A tryptophan on a helix of the target, a bacterial dehydrogenase, is the landmark of this site. Around it lie aromatic and aliphatic side chains, and farther along come glycine-containing loops, aspartates and arginines. The binder is a 64-residue miniprotein that lays two helices across this surface.

Target sequence: MTDLYPNGFALVIGGSGGVGAAICHELVANNIPVLLTYNSNRERAERLVEALGGSEASVSCEQVTLQDLGTLNHAIDVGLAHHGRLHSVFIATGYDIPQSPISDVTPELWQRVMRSDAEGAFNAIHATLPHLREGGGGSYVHISSAGLLKYPPLDILSVAPKAAIEELIKGVAKEEGINNIRANSIAIGVIETGIFLRLKEQGVFDAAWIEGVKSALPLNRFGQPEEVAKMAVFLASNHAAYTTGQLIPVDGGFGV

Starting binder: GKEEVAKMISMLEEQLARLQEVMKEASESGTDDGDDDAEELQPLLAFVTYLLSEQRKKQAALNS

Backbone model:
């Protein structure tokens, strides 16, 4: 599929769960080879690879700890050995991020969160950027948050790293455009992932509450992982060739 | 009016507390599945927190 994507592979960082897994599904559905990464949950990653293994596209997984460039470089080398060219990098990582009033955030917790999330995204870009250049260009897609559009109270530890990453994405777009490299982010709203569905089935959510929460969104519903994934795969494709440096909401209208 | 906003606040507070408990249990499990569950719930937690904040602003405006 050379018109939408060049030959080579897509690297999906944090590709084993949630939106990352949906991105892998969408890439495979478009016959694009995928190397997905996981940090600690090998079994979840291997289940996804097996589930996608009946397709024509190559799918594999590698362990990556973003604070350990050695693991990231190894994964990139594996992908290059198999596919020759890295053309797309999806940054779909997320970590457990506690809610806290800003006044209660300790400097130690702040440092830990910024190192894990913002530094991790920087390391992902640092390790992959030379390979995107060498291959003749490519793109980044970062999965970010609608909290950048409208700040949720108590959510500073989630929003602050994403704000830093957003400026990094803009910087890459501006500085690397000459090298045929684009970089964009998706500000996602509430997406019905596996844990949400399990809790809904278990009756954790009051039906009236769910409807009340949905009614606060212009589209009157939560999003599906596939809806984020389709936007992500579109943004990385040649059909989005004039789009770079953007934060694009996929949020059911939350940000307006 | 005032009654509907108060009911919404009470409902959101109860559900936020329940979500926070689920998040804490997932995070403290020390398992990969618990970490994944916490990660996937974060957007819903953030949205409920935002809605609660907006309802509290609305309540304050109705009471002024």
């Amino acid at each position: 599929m050379t018109d939408l994507y060049p030959n080579g592979f897509a690297l999906v960082i944090g590709g084993s769960g949630g939106v990352g897994a949906a991105i892998c599904h969408e890439l495979v559905a478009n016959n694009i080879p995928v190397l997905l990464t996981y940090n600690s949950n090998r079994e979840r990653a291997e289940r996804l690879v097996e589930a996608l293994g009946g397709s024509e596209a190559s799918v594999s997984c590698e362990q990556v700890t973003l604070q350990d460039l050695g693991t990231l470089n190894h994964a990139i080398d594996v992908g290059l050995a198999h596919h020759g060219r890295l053309h797309s990098v999806f940054i779909a990582t997320g970590y457990d991020i506690p809610q806290s009033p800003i006044s209660d955030v300790t400097p130690e917790l702040w440092q830990r969160v910024m190192r894990s999330d913002a530094e991790g995204a920087f390391n992902a870009i640092h390790a992959t950027l030379p390979h995107l250049r060498e291959g003749g260009g490519g793109s980044y897609v970062h999965i970010s948050s609608a909290g950048l559009l409208k700040y949720p109270p108590l959510d500073i530890l989630s929003v602050a790293p994403k704000a830093a990453i957003e400026e990094l994405i803009k910087g890459v777009a501006k500085e690397e455009g000459i090298n045929n490299i684009r970089a964009n982010s998706i500000a996602i709203g509430v997406i019905e992932t596996g844990i949400f569905l399990r809790l809904k089935e278990q009756g954790v959510f009051d039906a009236a509450w769910i409807e009340g929460v949905k009614s606060a969104l212009p589209l009157n519903r939560f999003g599906q992982p596939e809806e984020v994934a389709k936007m992500a795969v579109f943004l990385a494709s040649n059909h989005a060739a004039y789009t770079t440096g953007q934060l694009i909401p996929v949020d059911g209208g939350f940000g307006v | 009016g005032k009654e509907e906003v108060a009911k919404m606040i009470s409902m959101l507070e109860e559900q936020l507390a329940r979500l926070q408990e689920v998040m804490k249990e997932a995070s403290e499990s020390g398992t990969d599945d618990g970490d994944d569950d916490a990660e996937e719930l974060q957007p819903l937690l953030a949205f409920v927190t935002y809605l609660l904040s907006e309802q509290r602003k609305k309540q304050a405006a109705l009471n002024s």

The structures and binding effects here are all model predictions, and experiments might show something different. Each round mutates the working design, meaning the best binder so far. Residues numbered above 64 always belong to the target.

We begin with Tyr50→Phe, which presumably leaves the binder on par with the start. On the second helix, the tyrosine rests against the target's Lys150, Pro152 and Phe254, whereas phenylalanine keeps only Phe254. The hydroxyl seems to add little, but with no gain, Tyr50 stays.

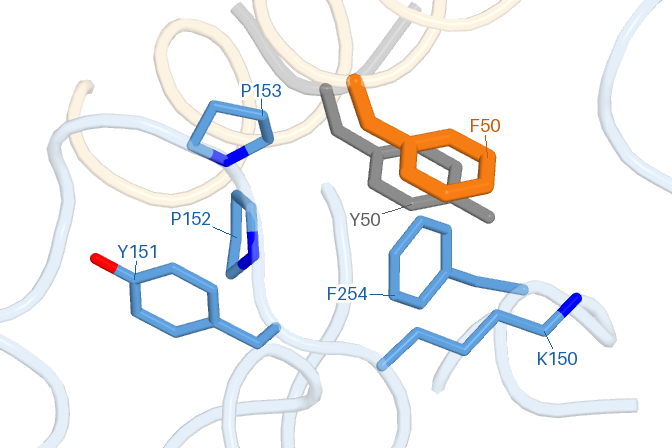
Tyr50→Phe, with the old side chain gray, the new one orange, and target residues including Lys150, Pro152 and Phe254 blue. Dashes in these pictures mark polar contacts in a single prediction; a bond that most other predictions lack is treated as absent in the text.

With Glu39→Val, the modelled complex seems just as tightly bound. This second-helix position trades a hydrogen bond to the backbone of target Gly94 for broader contact along Gly94, Tyr95 and Asp96. The exchange looks even, and the mutation is not kept.

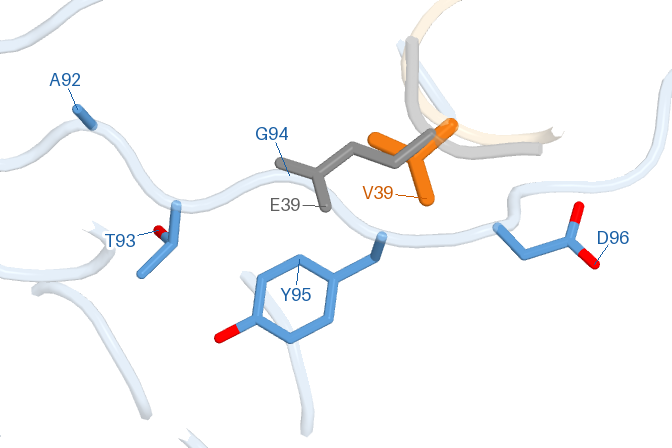
Glu39→Val beside target Gly94, Tyr95 and Asp96.

After Glu40→Leu, the predicted interaction is undisturbed. The glutamate hydrogen-bonds to the backbone of target Gly18 and pairs with target Arg44. Leucine gives up both bonds but reaches Ile191, while binder Asp36 takes over the backbone bond, which may compensate.

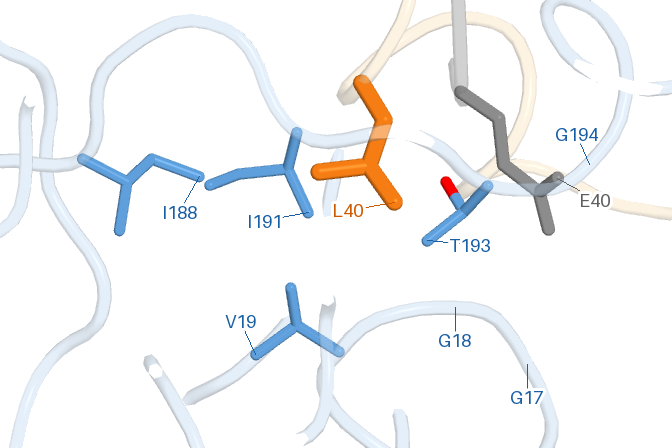
Glu40→Leu among target Gly18, Ile191 and Thr193.

Taken on its own, Leu51→Glu appears binding-neutral in the model. Late in the second helix, leucine touches the target's Val213 and Ala216. Glutamate holds on to Ala216 alone, and its charge seems tolerated.

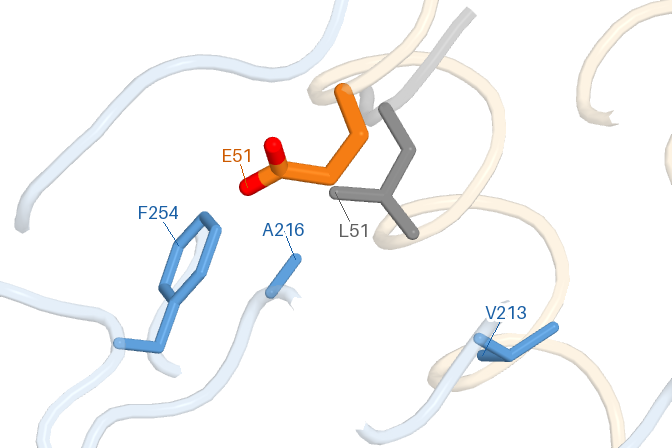
Leu51→Glu near target Val213, Ala216 and Phe254.

Leu51→Trp reduces predicted binding relative to the working design. The indole lies against Gly212 and Val213 and leaves Ala216. It is probably too bulky to sit well against this target helix.

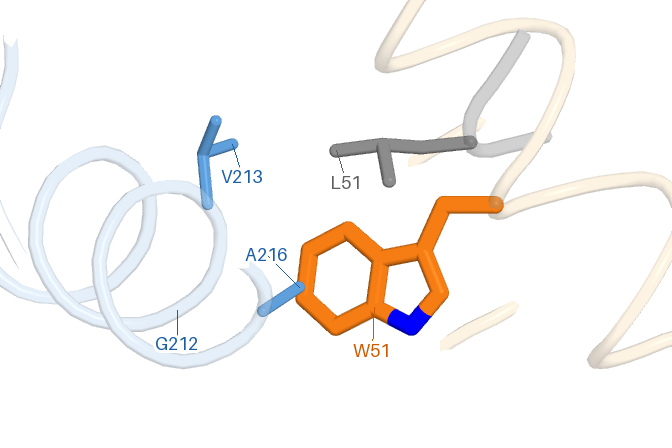
Leu51→Trp against target Gly212, Val213 and Ala216.

For binding the target, Asp36→Gln is expected to match the working design. Early in the second helix, the aspartate hydrogen-bonds to target Asn41 and forms a salt bridge with target Arg44. Glutamine merely leans on the target's Gly17 and Arg44. Binder Glu40 also loses its bridge to that arginine, but binder Asp33 gains one, so the acidic cluster may have some redundancy.

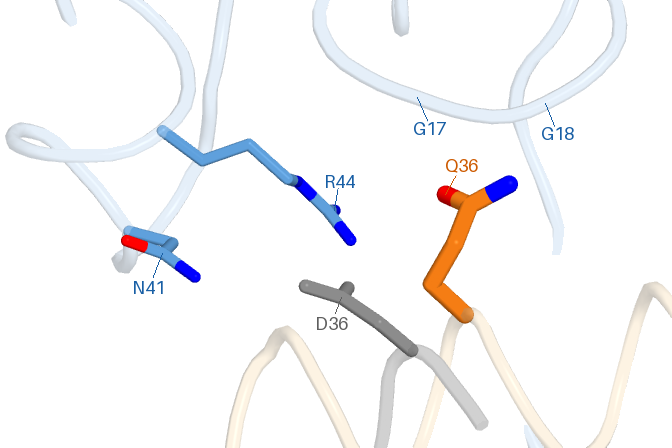
Asp36→Gln with target Gly17, Asn41 and Arg44.

With Leu51→Ala, the computed complex seems more loosely bound. The model cannot place this variant reliably, so there are no new contacts to read. A methyl group may simply be too short to replace leucine against Val213 and Ala216.

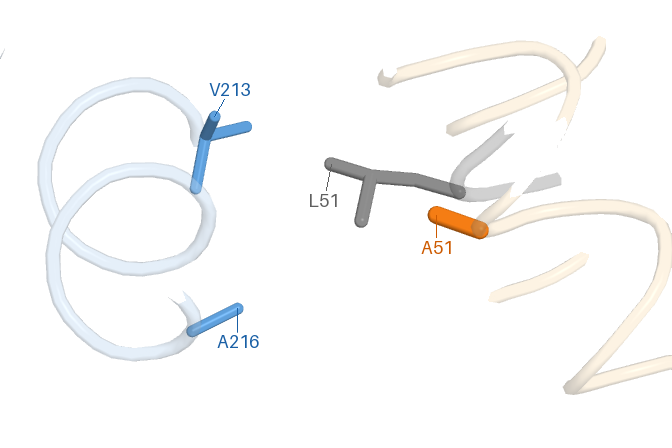
Leu51→Ala opposite target Val213 and Ala216.

Due to Met23→Lys, the predicted interaction is greatly reinforced. The methionine, on the first helix, has no lasting contact with the target, while lysine forms a salt bridge with Asp96. That charge pair likely outweighs some packing lost at binder Glu40 and Leu41. Lys23 joins the working design.

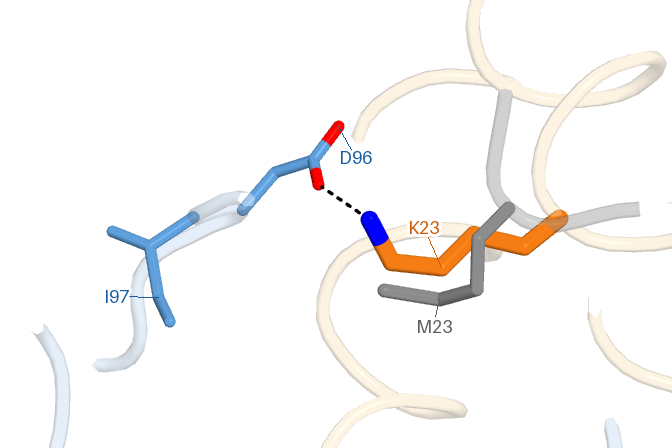
Met23→Lys beside target Asp96 and Ile97.

By itself, Leu16→Ser appears neutral for predicted binding. This first-helix leucine only grazes target Gln99, and serine finds no regular partner, so there seems little to lose.

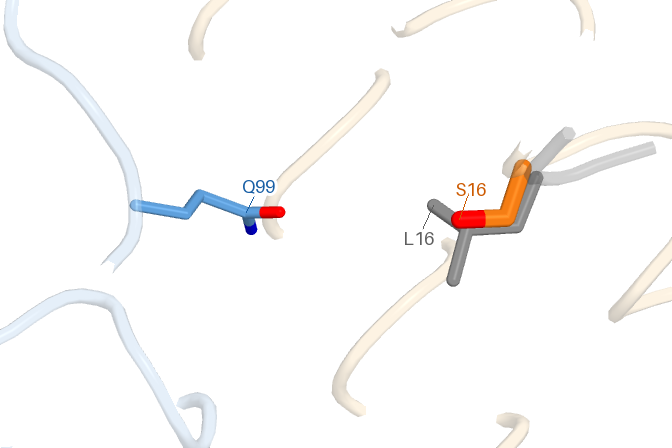
Leu16→Ser near target Gln99.

The Phe47→Asn variant lowers computed binding. From the second helix, the ring sits in a hydrophobic pocket formed by the target's Val190, Val213, Leu217, Phe222 and Phe254. Asparagine reaches only Val190, presumably leaving the pocket underfilled and its own amide poorly satisfied.

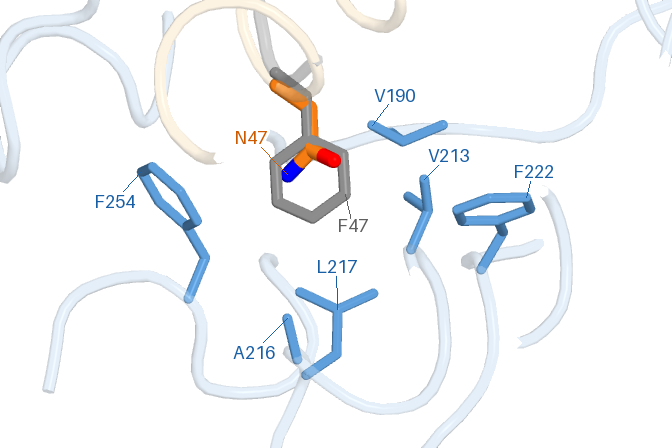
Phe47→Asn amid target Val190, Val213, Leu217, Phe222 and Phe254.

Leu44→Ile presumably puts the binder level with the working design. A helical turn before binder Phe47, leucine meets the target's Phe196, Phe205 and Phe222. Isoleucine retains Phe196 and Phe205, which apparently suffices, though leucine stays.

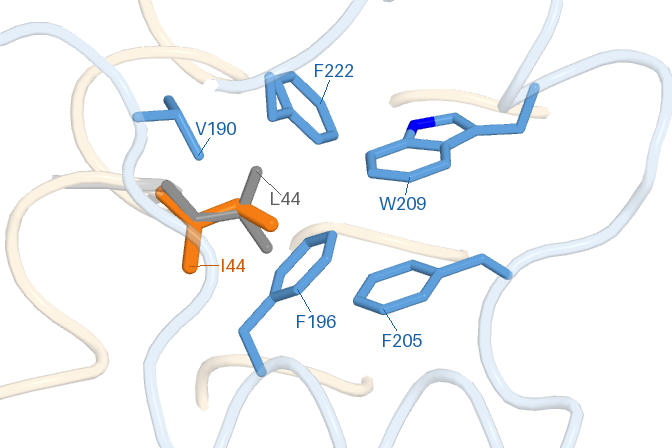
Leu44→Ile among target Phe196, Phe205 and Phe222.

With Leu41→Phe, the modelled complex seems far more loosely bound. The second-helix leucine rests on target Ile195. The ring goes to Leu199 and Phe205 instead, and binder Asp36 loses its hydrogen bond to target Asn41. The extra bulk may disturb how the helix seats.

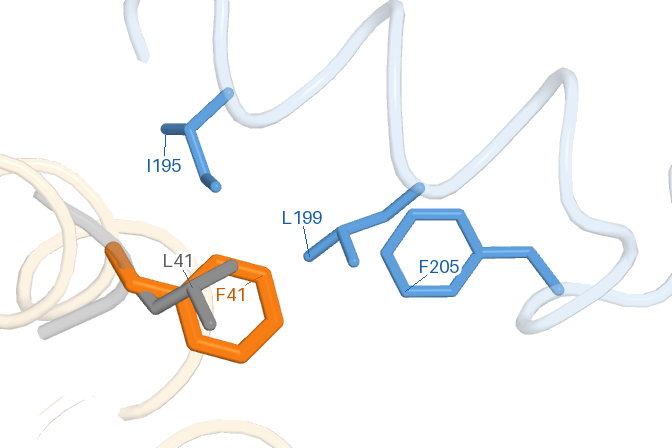
Leu41→Phe with target Ile195, Leu199 and Phe205.

Leu51→Gln leaves the predicted interaction undisturbed. Glutamine just brushes Ala216 and Phe254, where leucine sits against Val213 and Ala216. Alongside the glutamate, tryptophan and alanine results, this suggests that medium size matters more here than hydrophobicity.

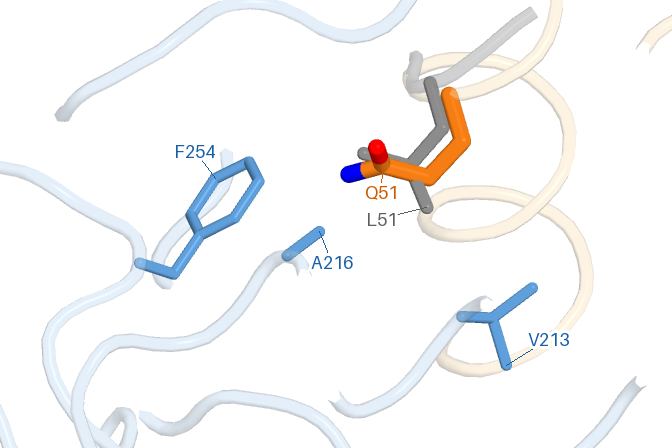
Leu51→Gln near target Val213, Ala216 and Phe254.

Glu39→Val, now tried with binder Lys23 present, appears to favor binding in the model. Both side chains touch Gly94, Tyr95 and Asp96, but binder Gln42 switches its hydrogen bonding from Asp155 to the backbone of Tyr95 and Ile97. Removing a negative charge beside the Lys23–Asp96 pair may also help, which could explain why the same mutation is neutral without the lysine. Val39 is carried forward.

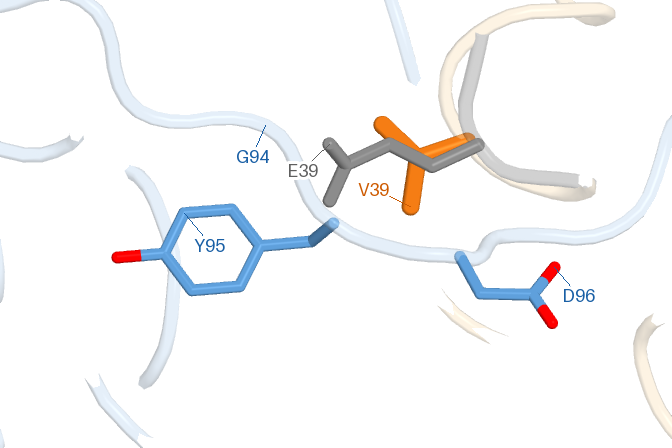
Glu39→Val alongside target Gly94, Tyr95 and Asp96.

Relative to this working design, Gln42→Glu sharply reduces predicted binding. The hydrogen bonds from the second helix to the Tyr95 and Ile97 backbone disappear, and the carboxylate, though bonded to Ser158, lands near Asp155. Charge repulsion and loss of the amide donor are the likely causes.

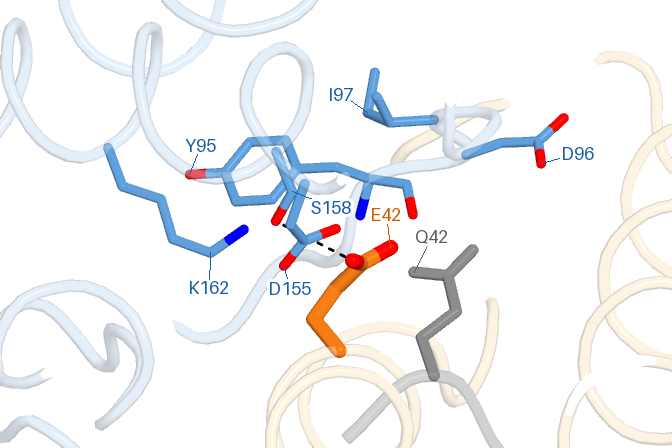
Gln42→Glu among target Tyr95, Ile97, Asp155 and Ser158.

In expected binding, Gln15→Tyr is on par with the working design. On the first helix, both residues lie against Trp209, the target's landmark tryptophan. Tyrosine adds a hydrogen bond to Asp206 without evident benefit and is not kept.

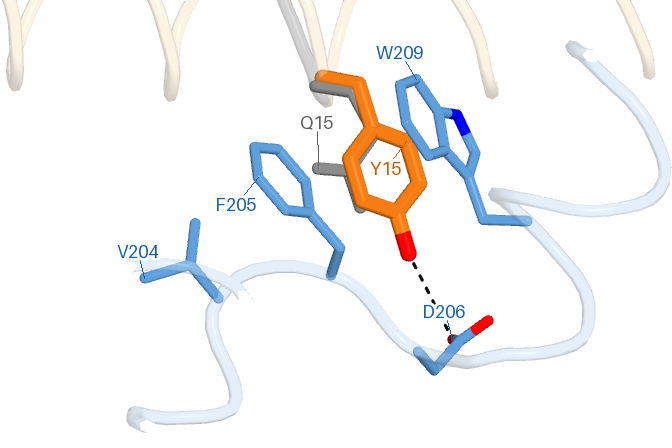
Gln15→Tyr beside target Asp206 and Trp209.

With Gln15→Phe, the computed complex seems more tightly bound. Where glutamine meets only Trp209, phenylalanine nestles among Phe205, Trp209, Ile210 and Val213. Binder Glu14 gains a hydrogen bond to Trp209, although binder Leu44 and Val48 give up some packing. Lacking tyrosine's hydroxyl, the ring can plausibly settle farther into this nonpolar patch. Phe15 enters the working design.

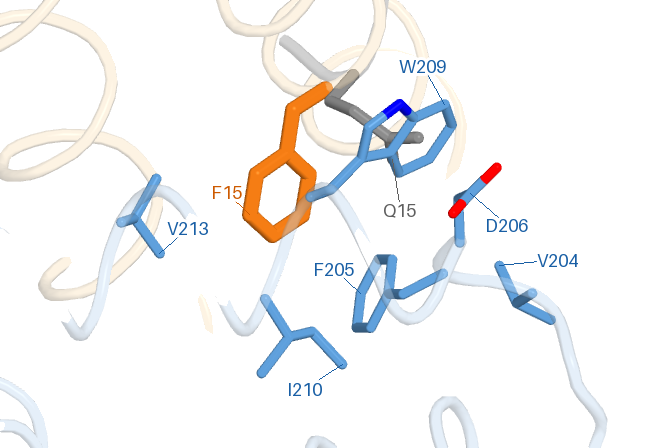
Gln15→Phe amid target Phe205, Trp209, Ile210 and Val213.

Due to Ala38→Leu, the predicted interaction is undermined. The second-helix alanine scarcely reaches target Asp96, whereas leucine presses against it. Binder Ser27 loses its hydrogen bond to that aspartate, and binder Val22 and Asp32 also lose contacts. A greasy side chain probably crowds a carboxylate better served by polar partners, and alanine stays.

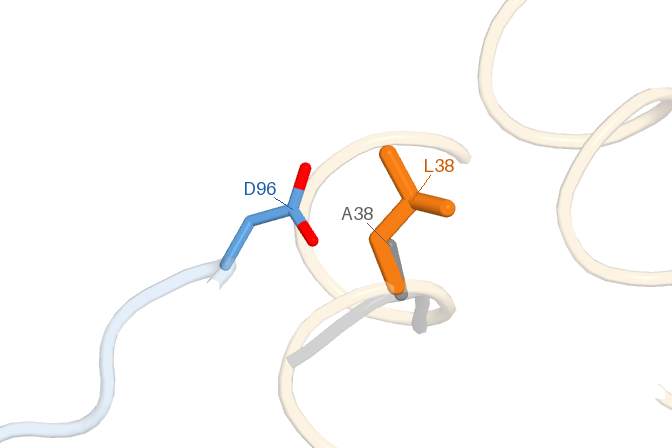
Ala38→Leu next to target Asp96.

The best design overall combines Met23→Lys, Glu39→Val and Gln15→Phe. It is predicted to bind far better than the start, with a confidently modelled interface.

Final binder: GKEEVAKMISMLEEFLARLQEVKKEASESGTDDGDDDAVELQPLLAFVTYLLSEQRKKQAALNS

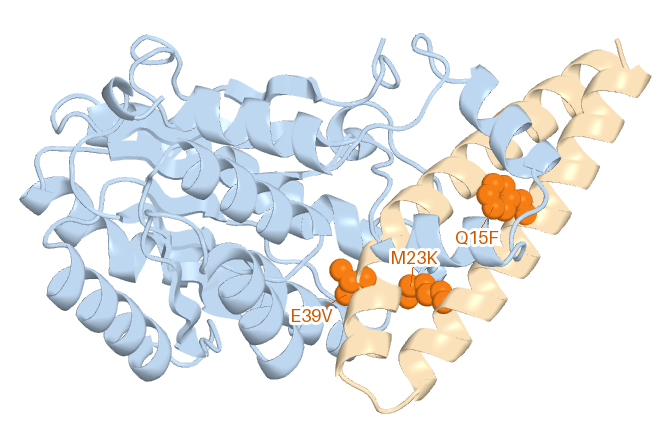
The final complex, with the target pale blue, the binder pale orange, and binder Phe15, Lys23 and Val39 as orange spheres.

For this target, the predictions favor well-fitted hydrophobic side chains on the nonpolar face: phenylalanine at binder position 15 against Trp209, phenylalanine at 47 in the pocket by Val190 and Phe254, leucine at 41, and leucine or isoleucine at 44. Along the target's Gly94–Ile97 loop, they favor lysine at 23 to pair with Asp96, accompanied by valine at 39, a neutral amide at 42 and a small residue at 38. Position 51 suits a medium-sized side chain, polar or not, while 16, 36, 40 and 50 each tolerate the one substitution tried.

The predictions argue most strongly against a negative charge at 42, near Asp155, and an aromatic ring at 41. They also disfavor a small polar residue at 47, added bulk at 38, and either extreme of size at 51.